Target, the Secretion system C-terminal sorting domain-containing protein from Sphingobacterium: MASSFPFSSTTHQYRISSVSKIDPIKDEKIITNVKVFYNPVAEQITMTFKLSKQNNVTIKVMDALGNEVLNLMNGSLEAGIQSLSFEANGKVTTGVYFVRVSSNAETVVKRISVR

Starting nanobody (VHH), numbered sequentially along the chain: QVQLVESGGGMVQPGGSLRLSCAASGFTKNDLMLSWVRRAPGKGPEWVSDIFPDDGDIYYADSVKGRFTISRDNAKNTLYLQMNSLKPEDTALYYCVKLDGVGPGTKFSWGQGTQVTVSS

Co-folded model of the target and the binder:
Amino acid sequence: MASSFPFSSTTHQYRISSVSKIDPIKDEKIITNVKVFYNPVAEQITMTFKLSKQNNVTIKVMDALGNEVLNLMNGSLEAGIQSLSFEANGKVTTGVYFVRVSSNAETVVKRISVR
Amino acid sequence: QVQLVESGGGMVQPGGSLRLSCAASGFTKNDLMLSWVRRAPGKGPEWVSDIFPDDGDIYYADSVKGRFTISRDNAKNTLYLQMNSLKPEDTALYYCVKLDGVGPGTKFSWGQGTQVTVSS
Repeated sequence: MASSFPFSSTTHQYRISSVSKIDPIKDEKIITNVKVFYNPVAEQITMTFKLSKQNNVTIKVMDALGNEVLNLMNGSLEAGIQSLSFEANGKVTTGVYFVRVSSNAETVVKRISVR
Repeated sequence: QVQLVESGGGMVQPGGSLRLSCAASGFTKNDLMLSWVRRAPGKGPEWVSDIFPDDGDIYYADSVKGRFTISRDNAKNTLYLQMNSLKPEDTALYYCVKLDGVGPGTKFSWGQGTQVTVSS
């Protein structure tokens, strides 16, 4: 009782305080390996990424001024590797665009150039 | 509020070189994109080069590929643009730009710009 029980209770609270000194580890990223490209033959924006756990994902396209030009997705995706294609529907013309992929507070941005 | 201060602009003859610097009090490892954007007289903004901190990807506009090099020094919180083989069409006001995720959206922060003039 004395060595294990008091140590365990005190150690748990004390260890929680000590663990708060450790920076968040980068292995807790939800969105990784984002690749985006424009397929001019299909007139589609195609992308792949890894989702570490099931979560709600928002995907938007912004123009070079930062204005949203497309809202491609807002919905839940299963954990794993994602392979998605979205119709541009004539809303993406020649220029530079930025694709924003978000889940919770995590966001990744990639550039595409449309010729 | 983030402050971005560009320097290194000036007048140069065609074929010359310049190195632009952007000092920031607010560059972090969590920035979504760091960029150089230029605005030539009478034209809209052109996104010259981008660097994406998440995986280190770098992009260049076709007009500058092979001549310009973006880089950053994380220890000095400084973004650079090395510009070689400068041409008259490179004449523009060059802005340092940062993209971060503020709340549910994204926000561009712009510096004041540094003038580059290429003329004979």

All structures and binding effects here come from computation, not measurement.

Candidate 1 carries P104->E, G105->Q and T106->Q in CDR3, and is expected to bind about as well as the starting design, which remains the baseline. E104 keeps proline's backbone hydrogen bond to target R100, and position 105 still only grazes that arginine. Position 106 shifts its packing from target R100 to M62, while binder D50 stops packing against target R111. These changes may offset one another.

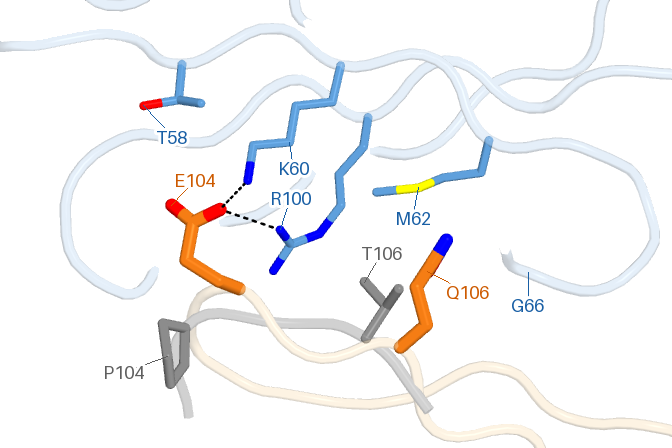
T106->Q and P104->E near target M62 and R100, with old side chains gray, new ones orange and target residues blue. Here and below, any dashes link polar atoms that lie close in one sampled model; the description keeps to bonds found in a majority of the models.

Candidate 2, the F52->L variant in CDR2, is predicted to lose affinity. In the baseline, the phenylalanine lies against target V109, K110 and R111. The variant cannot be placed reliably on the target, but a broad ring plausibly covers the valine and the long stems of the basic side chains better than leucine does.

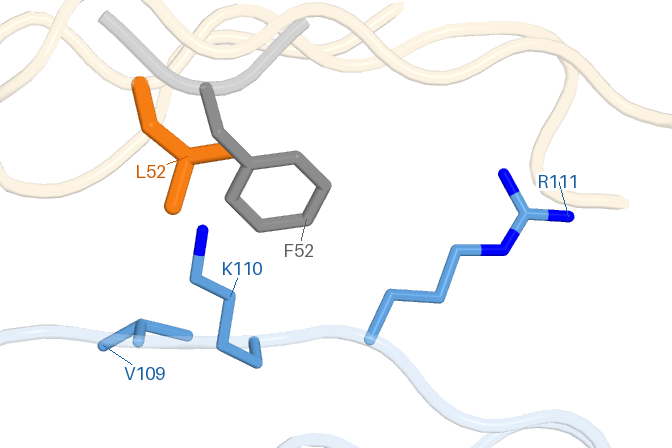
F52->L beside target V109, K110 and R111.

Candidate 3 modifies the binder through D50->S in CDR2 and P104->L and F108->L in CDR3, and its computed affinity falls. Serine cannot keep the salt bridge to target R111, and the ring covering target L65 and G66 is gone, as is the proline whose backbone bonds to target R100. With no dependable model of the complex, the loss cannot be assigned to any one mutation.

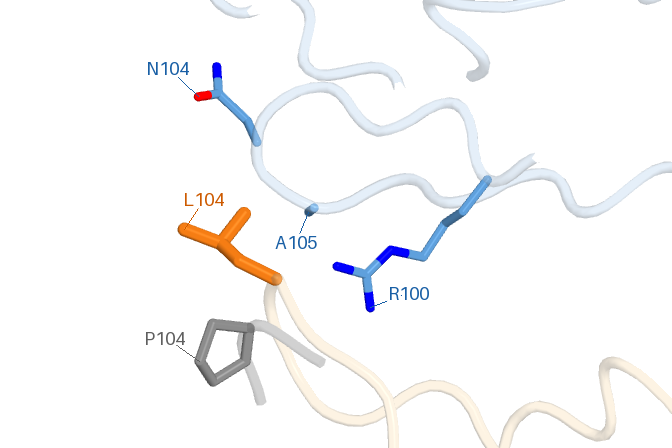
P104->L near target R100, N104 and A105.

Summary for candidate 4, F108->H in CDR3: a predicted setback. Phenylalanine rests on target L65 and G66, a nonpolar stretch of loop. Histidine's placement is uncertain, but its smaller, more polar ring probably suits this surface less well.

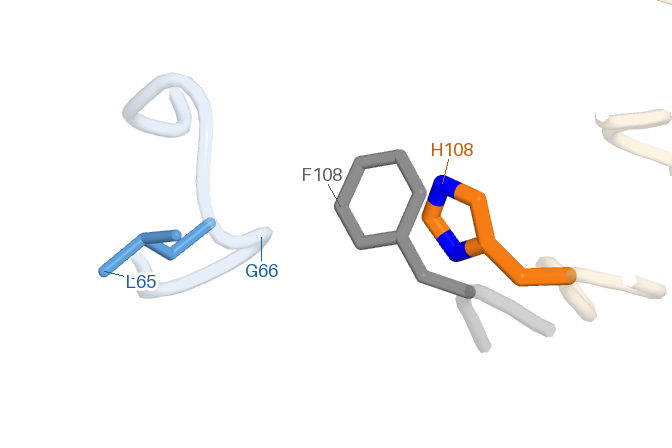
F108->H beside target L65 and G66.

In candidate 5, L32->K in CDR1 is modelled as unfavorable for binding. Leucine sits against T107 and V109 on a target strand. No trustworthy pose emerges for lysine, which would bring a positive charge to a largely nonpolar contact on an already basic face.

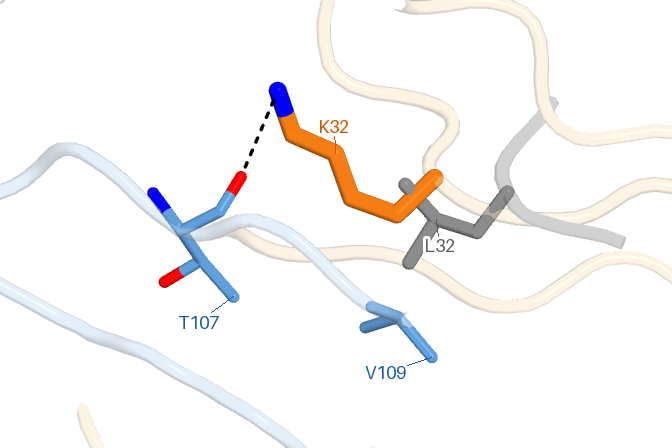
L32->K beside target T107 and V109.

Candidate 6, the L32->D variant, is predicted to bind less avidly than the baseline. Its contacts are also unresolved. Since either charge does worse than leucine, the spot over target T107 and V109 appears to favor a hydrophobic side chain.

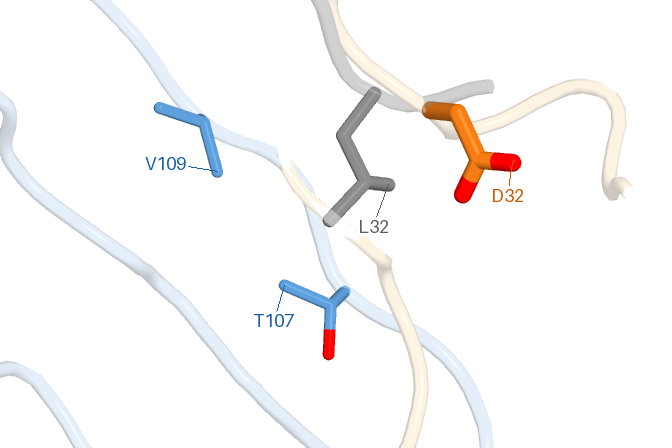
L32->D beside target T107 and V109.

Candidate 7, the T106->V variant in CDR3, is expected to gain affinity. Threonine leans on target R100, whereas valine reaches M62 as well. Exchanging a hydroxyl for a methyl preserves the branched shape and may better match the methionine. Elsewhere, binder D54 gains packing against target V108, and binder D50 loses its packing against target R111. This variant becomes the baseline.

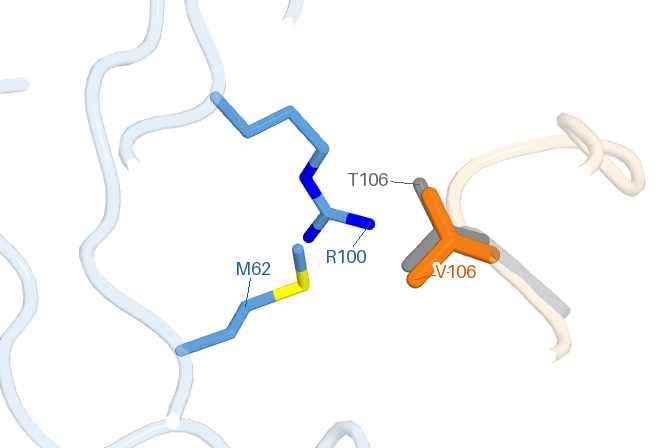
T106->V beside target M62 and R100.

Candidate 8 alters CDR2 through G56->D, and predicted affinity falls sharply. The glycine has no persistent contact with the target and the variant has no reliable pose, so contacts do not explain the drop. The loop may need a backbone conformation that glycine adopts more easily.

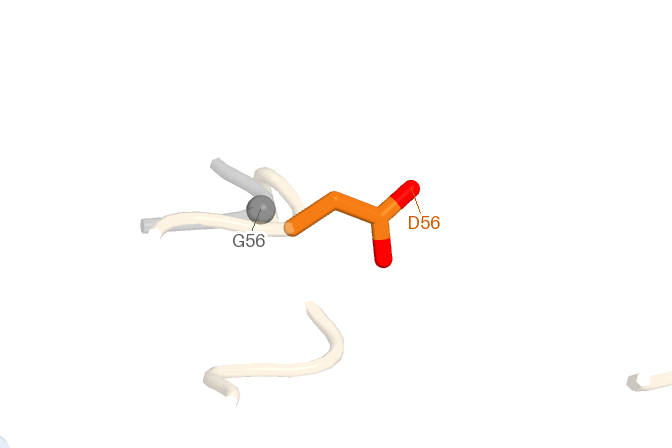
G56->D, with the variant laid onto the baseline's pose and no target residue close enough to draw.

Summary for candidate 9, T28->S in CDR1: a computed setback. Neither side chain engages the target consistently, although binder D54 loses its packing against target V108. Any effect of removing the methyl group seems indirect.

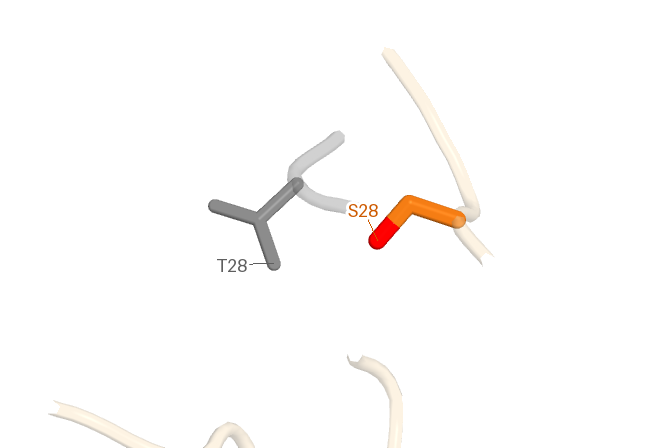
T28->S, with the old binder laid onto the new pose and no target residue within drawing range.

In candidate 10, the combination of D31->V in CDR1 with G101->A and V106->T in CDR3 is predicted to favor binding. Positions 31 and 101 make no stable target contact before or after, and the restored T106 keeps target R100 but gives up M62, so contacts do not account for the gain. Because position 106 simply reverts, the benefit probably comes from one or both of the other mutations, perhaps through loop shape. The new baseline carries V31, A101 and T106.

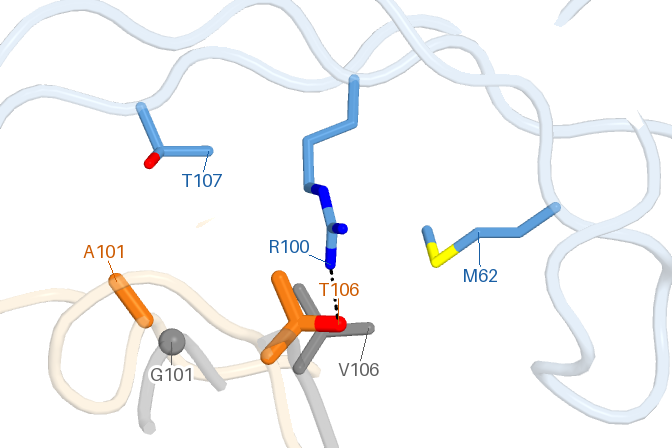
V106->T and G101->A near target M62, R100 and T107.

Candidate 11, with M33->L in CDR1, D55->N in CDR2 and A101->L in CDR3, is expected to bind far less avidly than the baseline. It replaces the methionine lying against target F98, removes the charge paired with target K35 and K110, and adds bulk where alanine has no lasting contact. Any of these could contribute, and the new arrangement is too uncertain to interpret.

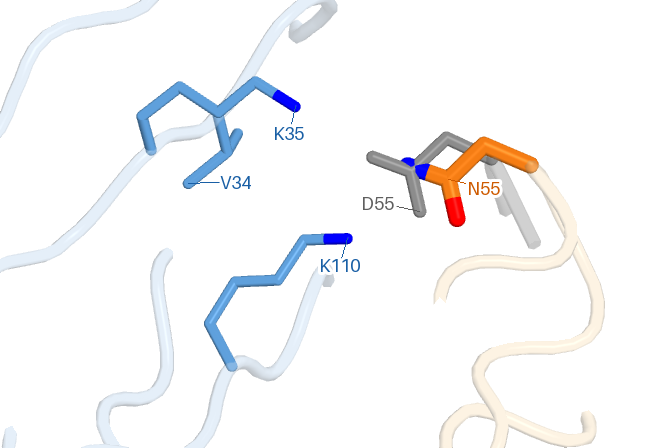
D55->N near target V34, K35 and K110, with the variant laid onto the baseline's pose.

Candidate 12, the Y59->W variant in CDR2, keeps its predicted affinity. Either ring lies against target R111, consistent with arginine's liking for aromatic faces. Binder W47 loses a backbone hydrogen bond to that arginine, and binder D57 loses its salt bridge to target K110, with no evident net cost. The baseline retains Y59.

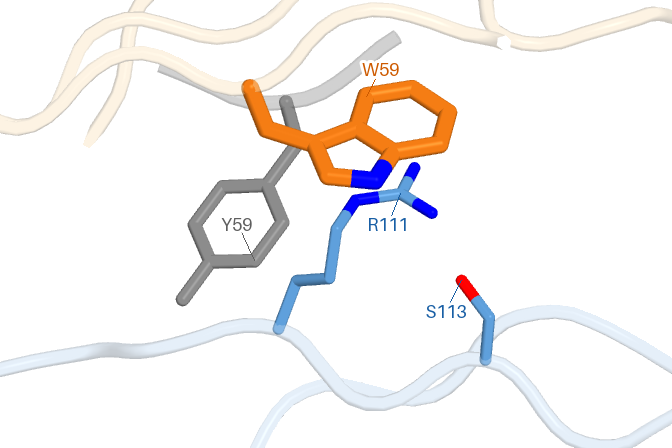
Y59->W beside target R111 and S113.

Candidate 13 changes the binder through L32->I in CDR1 and F52->L and D54->G in CDR2, and modelled affinity falls steeply. In the baseline these residues meet the target strand from T107 to R111, with the aspartate pairing with K110. No credible pose is available afterward. F52->L is already unfavorable alone, and the lost charge and altered branching may add to that cost.

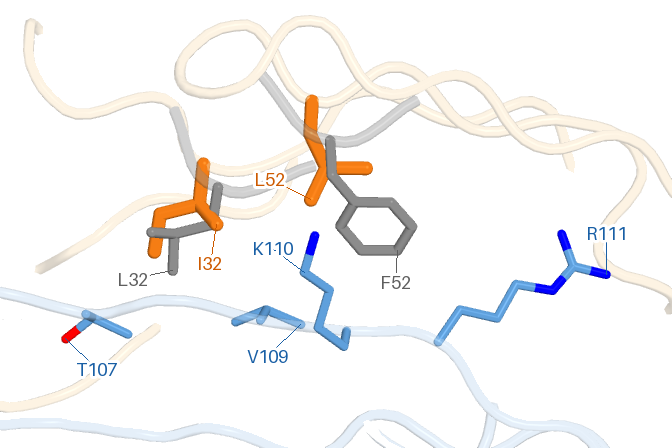
L32->I and F52->L along target T107, V109, K110 and R111.

Summary for candidate 14, P53->L in CDR2: a predicted improvement. Neither residue holds a contact with the target, and the loss of the salt bridge from binder D57 to target K110 does not explain a gain. Removing proline's backbone constraint may help its neighbors F52 and D54 settle against the target. L53 joins V31 and A101 in the baseline.

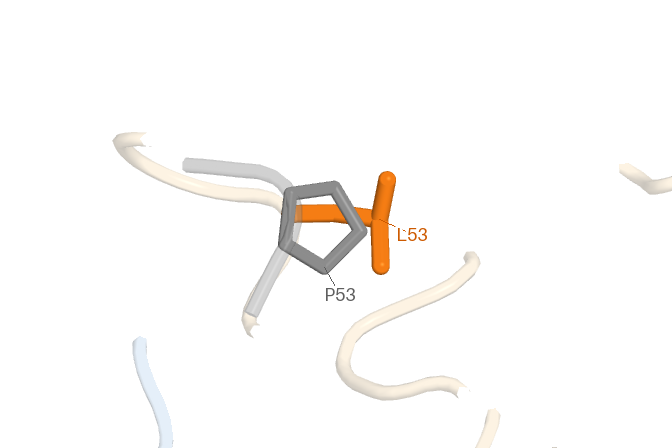
P53->L, with no target residue near enough to show.

In candidate 15, combining K29->S and M33->A in CDR1 with P104->I in CDR3 is computed to be strongly unfavorable for binding. In the baseline, binder K29 has no regular target contact, P104 only brushes target R100, and binder M33 rests on target F98. Shortening the methionine is a plausible cause, but it is not tested alone and the variant's pose is unresolved.

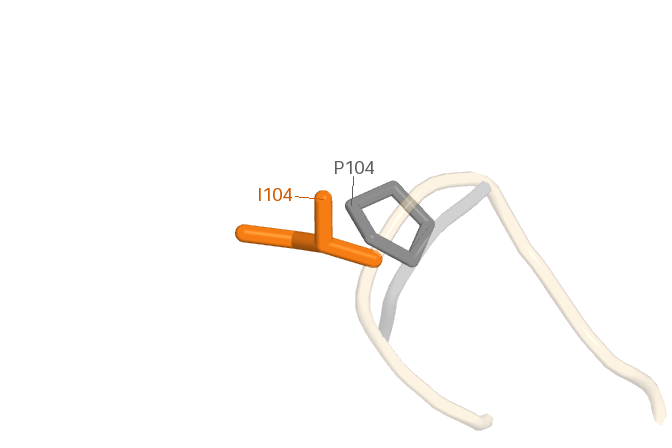
P104->I, with no target residue within drawing range.

Candidate 16, the P104->W variant in CDR3, is predicted to bind less avidly than the baseline. Where proline skims target R100, tryptophan lies against target N104, and binder T106 stops packing against the arginine. The bulky ring may gain its contact by drawing the loop away from a more useful one.

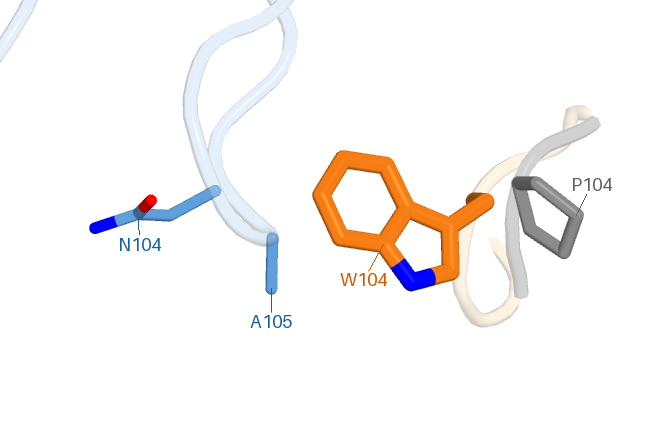
P104->W beside target N104 and A105.

Candidate 17, with D50->Y and D54->Y in CDR2 and G105->A in CDR3, is expected to lose a great deal of affinity. Binder D50 pairs with target R111, while binder D54 pairs with target K110, touches V108 and makes a backbone hydrogen bond to target K29. Binder G105 hardly reaches target R100. The variant cannot be positioned with confidence, but trading salt bridges for bulky neutral rings is a reasonable explanation, with each mutation's share unknown.

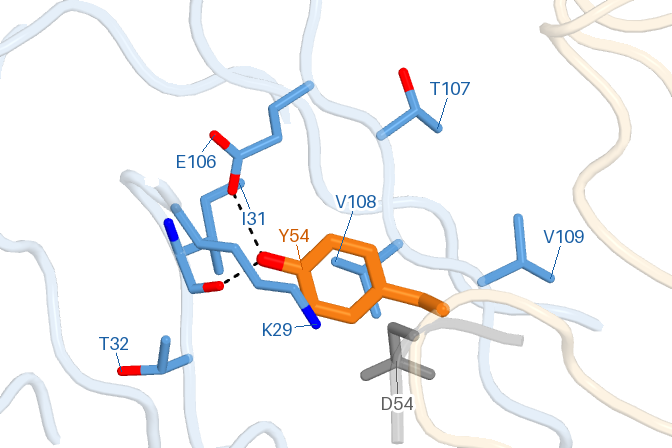
D54->Y among target residues including K29, I31, T107 and V108.

Candidate 18 modifies CDR3 through T106->Q, and predicted affinity falls sharply. In this baseline, threonine nestles against target M62 and R100 and hydrogen bonds to the arginine. Glutamine keeps the methionine contact and a hydrogen bond but loses the arginine packing, while binder P104 and G105 gain backbone hydrogen bonds to target R100. A compact fit may matter more than added bonds. The same mutation is tolerated in candidate 1, so its cost seems to depend on the surrounding sequence.

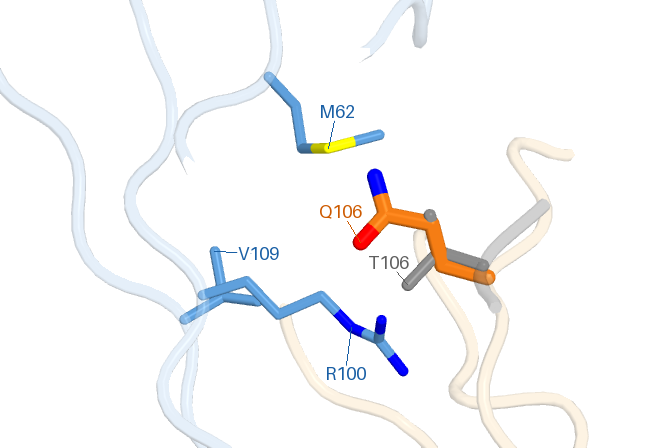
T106->Q near target M62, R100 and V109.

Summary for candidate 19, L32->T in CDR1, F52->Q in CDR2 and G105->D in CDR3: a large predicted setback. T32 only grazes target T107 and V109, and binder Q52 keeps target K110 but loses V109 and R111. Binder D105 and G103 gain backbone hydrogen bonds to target R100, against which binder T106 no longer packs, and binder A101 now meets target T107. These additions apparently cannot replace the lost nonpolar packing, though the mutations are not separated.

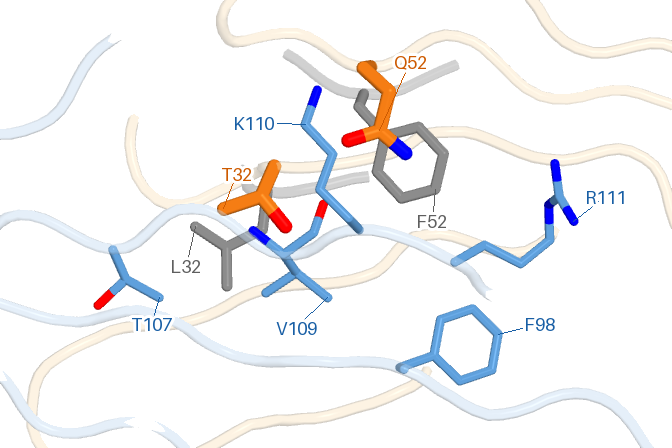
F52->Q and L32->T near target F98, T107, V109, K110 and R111.

The best design overall is candidate 14: QVQLVESGGGMVQPGGSLRLSCAASGFTKNVLMLSWVRRAPGKGPEWVSDIFLDDGDIYYADSVKGRFTISRDNAKNTLYLQMNSLKPEDTALYYCVKLDAVGPGTKFSWGQGTQVTVSS

It differs from the start by D31->V, P53->L and G101->A, and is predicted to bind far better, with moderate confidence in the modelled interface. None of these residues contacts the target steadily, so their benefit is presumably indirect.

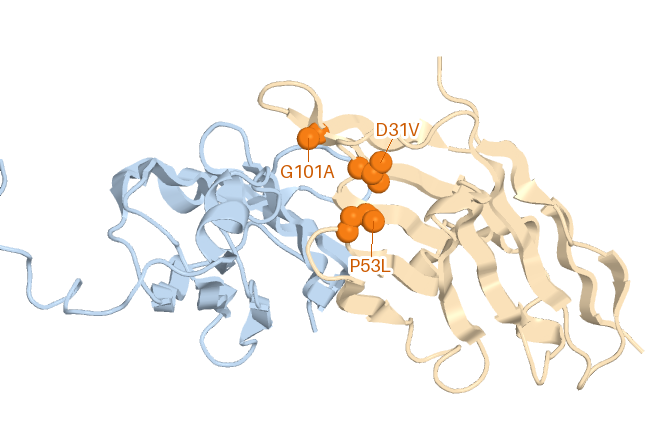
The final complex, with the target pale blue, the binder pale orange and the side chains from D31->V, P53->L and G101->A as orange spheres.

The predictions favor a binder that covers this target's strands with hydrophobic side chains and meets its basic residues with acids. The packing comes from leucine at binder position 32 over target T107 and V109, phenylalanine at 52 across target V109 to R111, and phenylalanine at 108 on target L65, G66 and F98. Binder M33, W47 and L99 extend this surface, although their individual value is untested. Aspartates at binder positions 50, 54 and 55 pair with target R111 and K110, and every combination that removes one ranks lower. Position 59 accepts tyrosine or tryptophan, while position 106 favors a compact, branched threonine or valine against target M62 and R100.

Behind the contacts, the predictions favor binder L53, the V31 and A101 pair, and keeping T28 and G56. They disfavor charge at binder position 32, smaller or more polar replacements for the phenylalanines, tryptophan at 104, and giving up close packing in exchange for extra hydrogen bonds.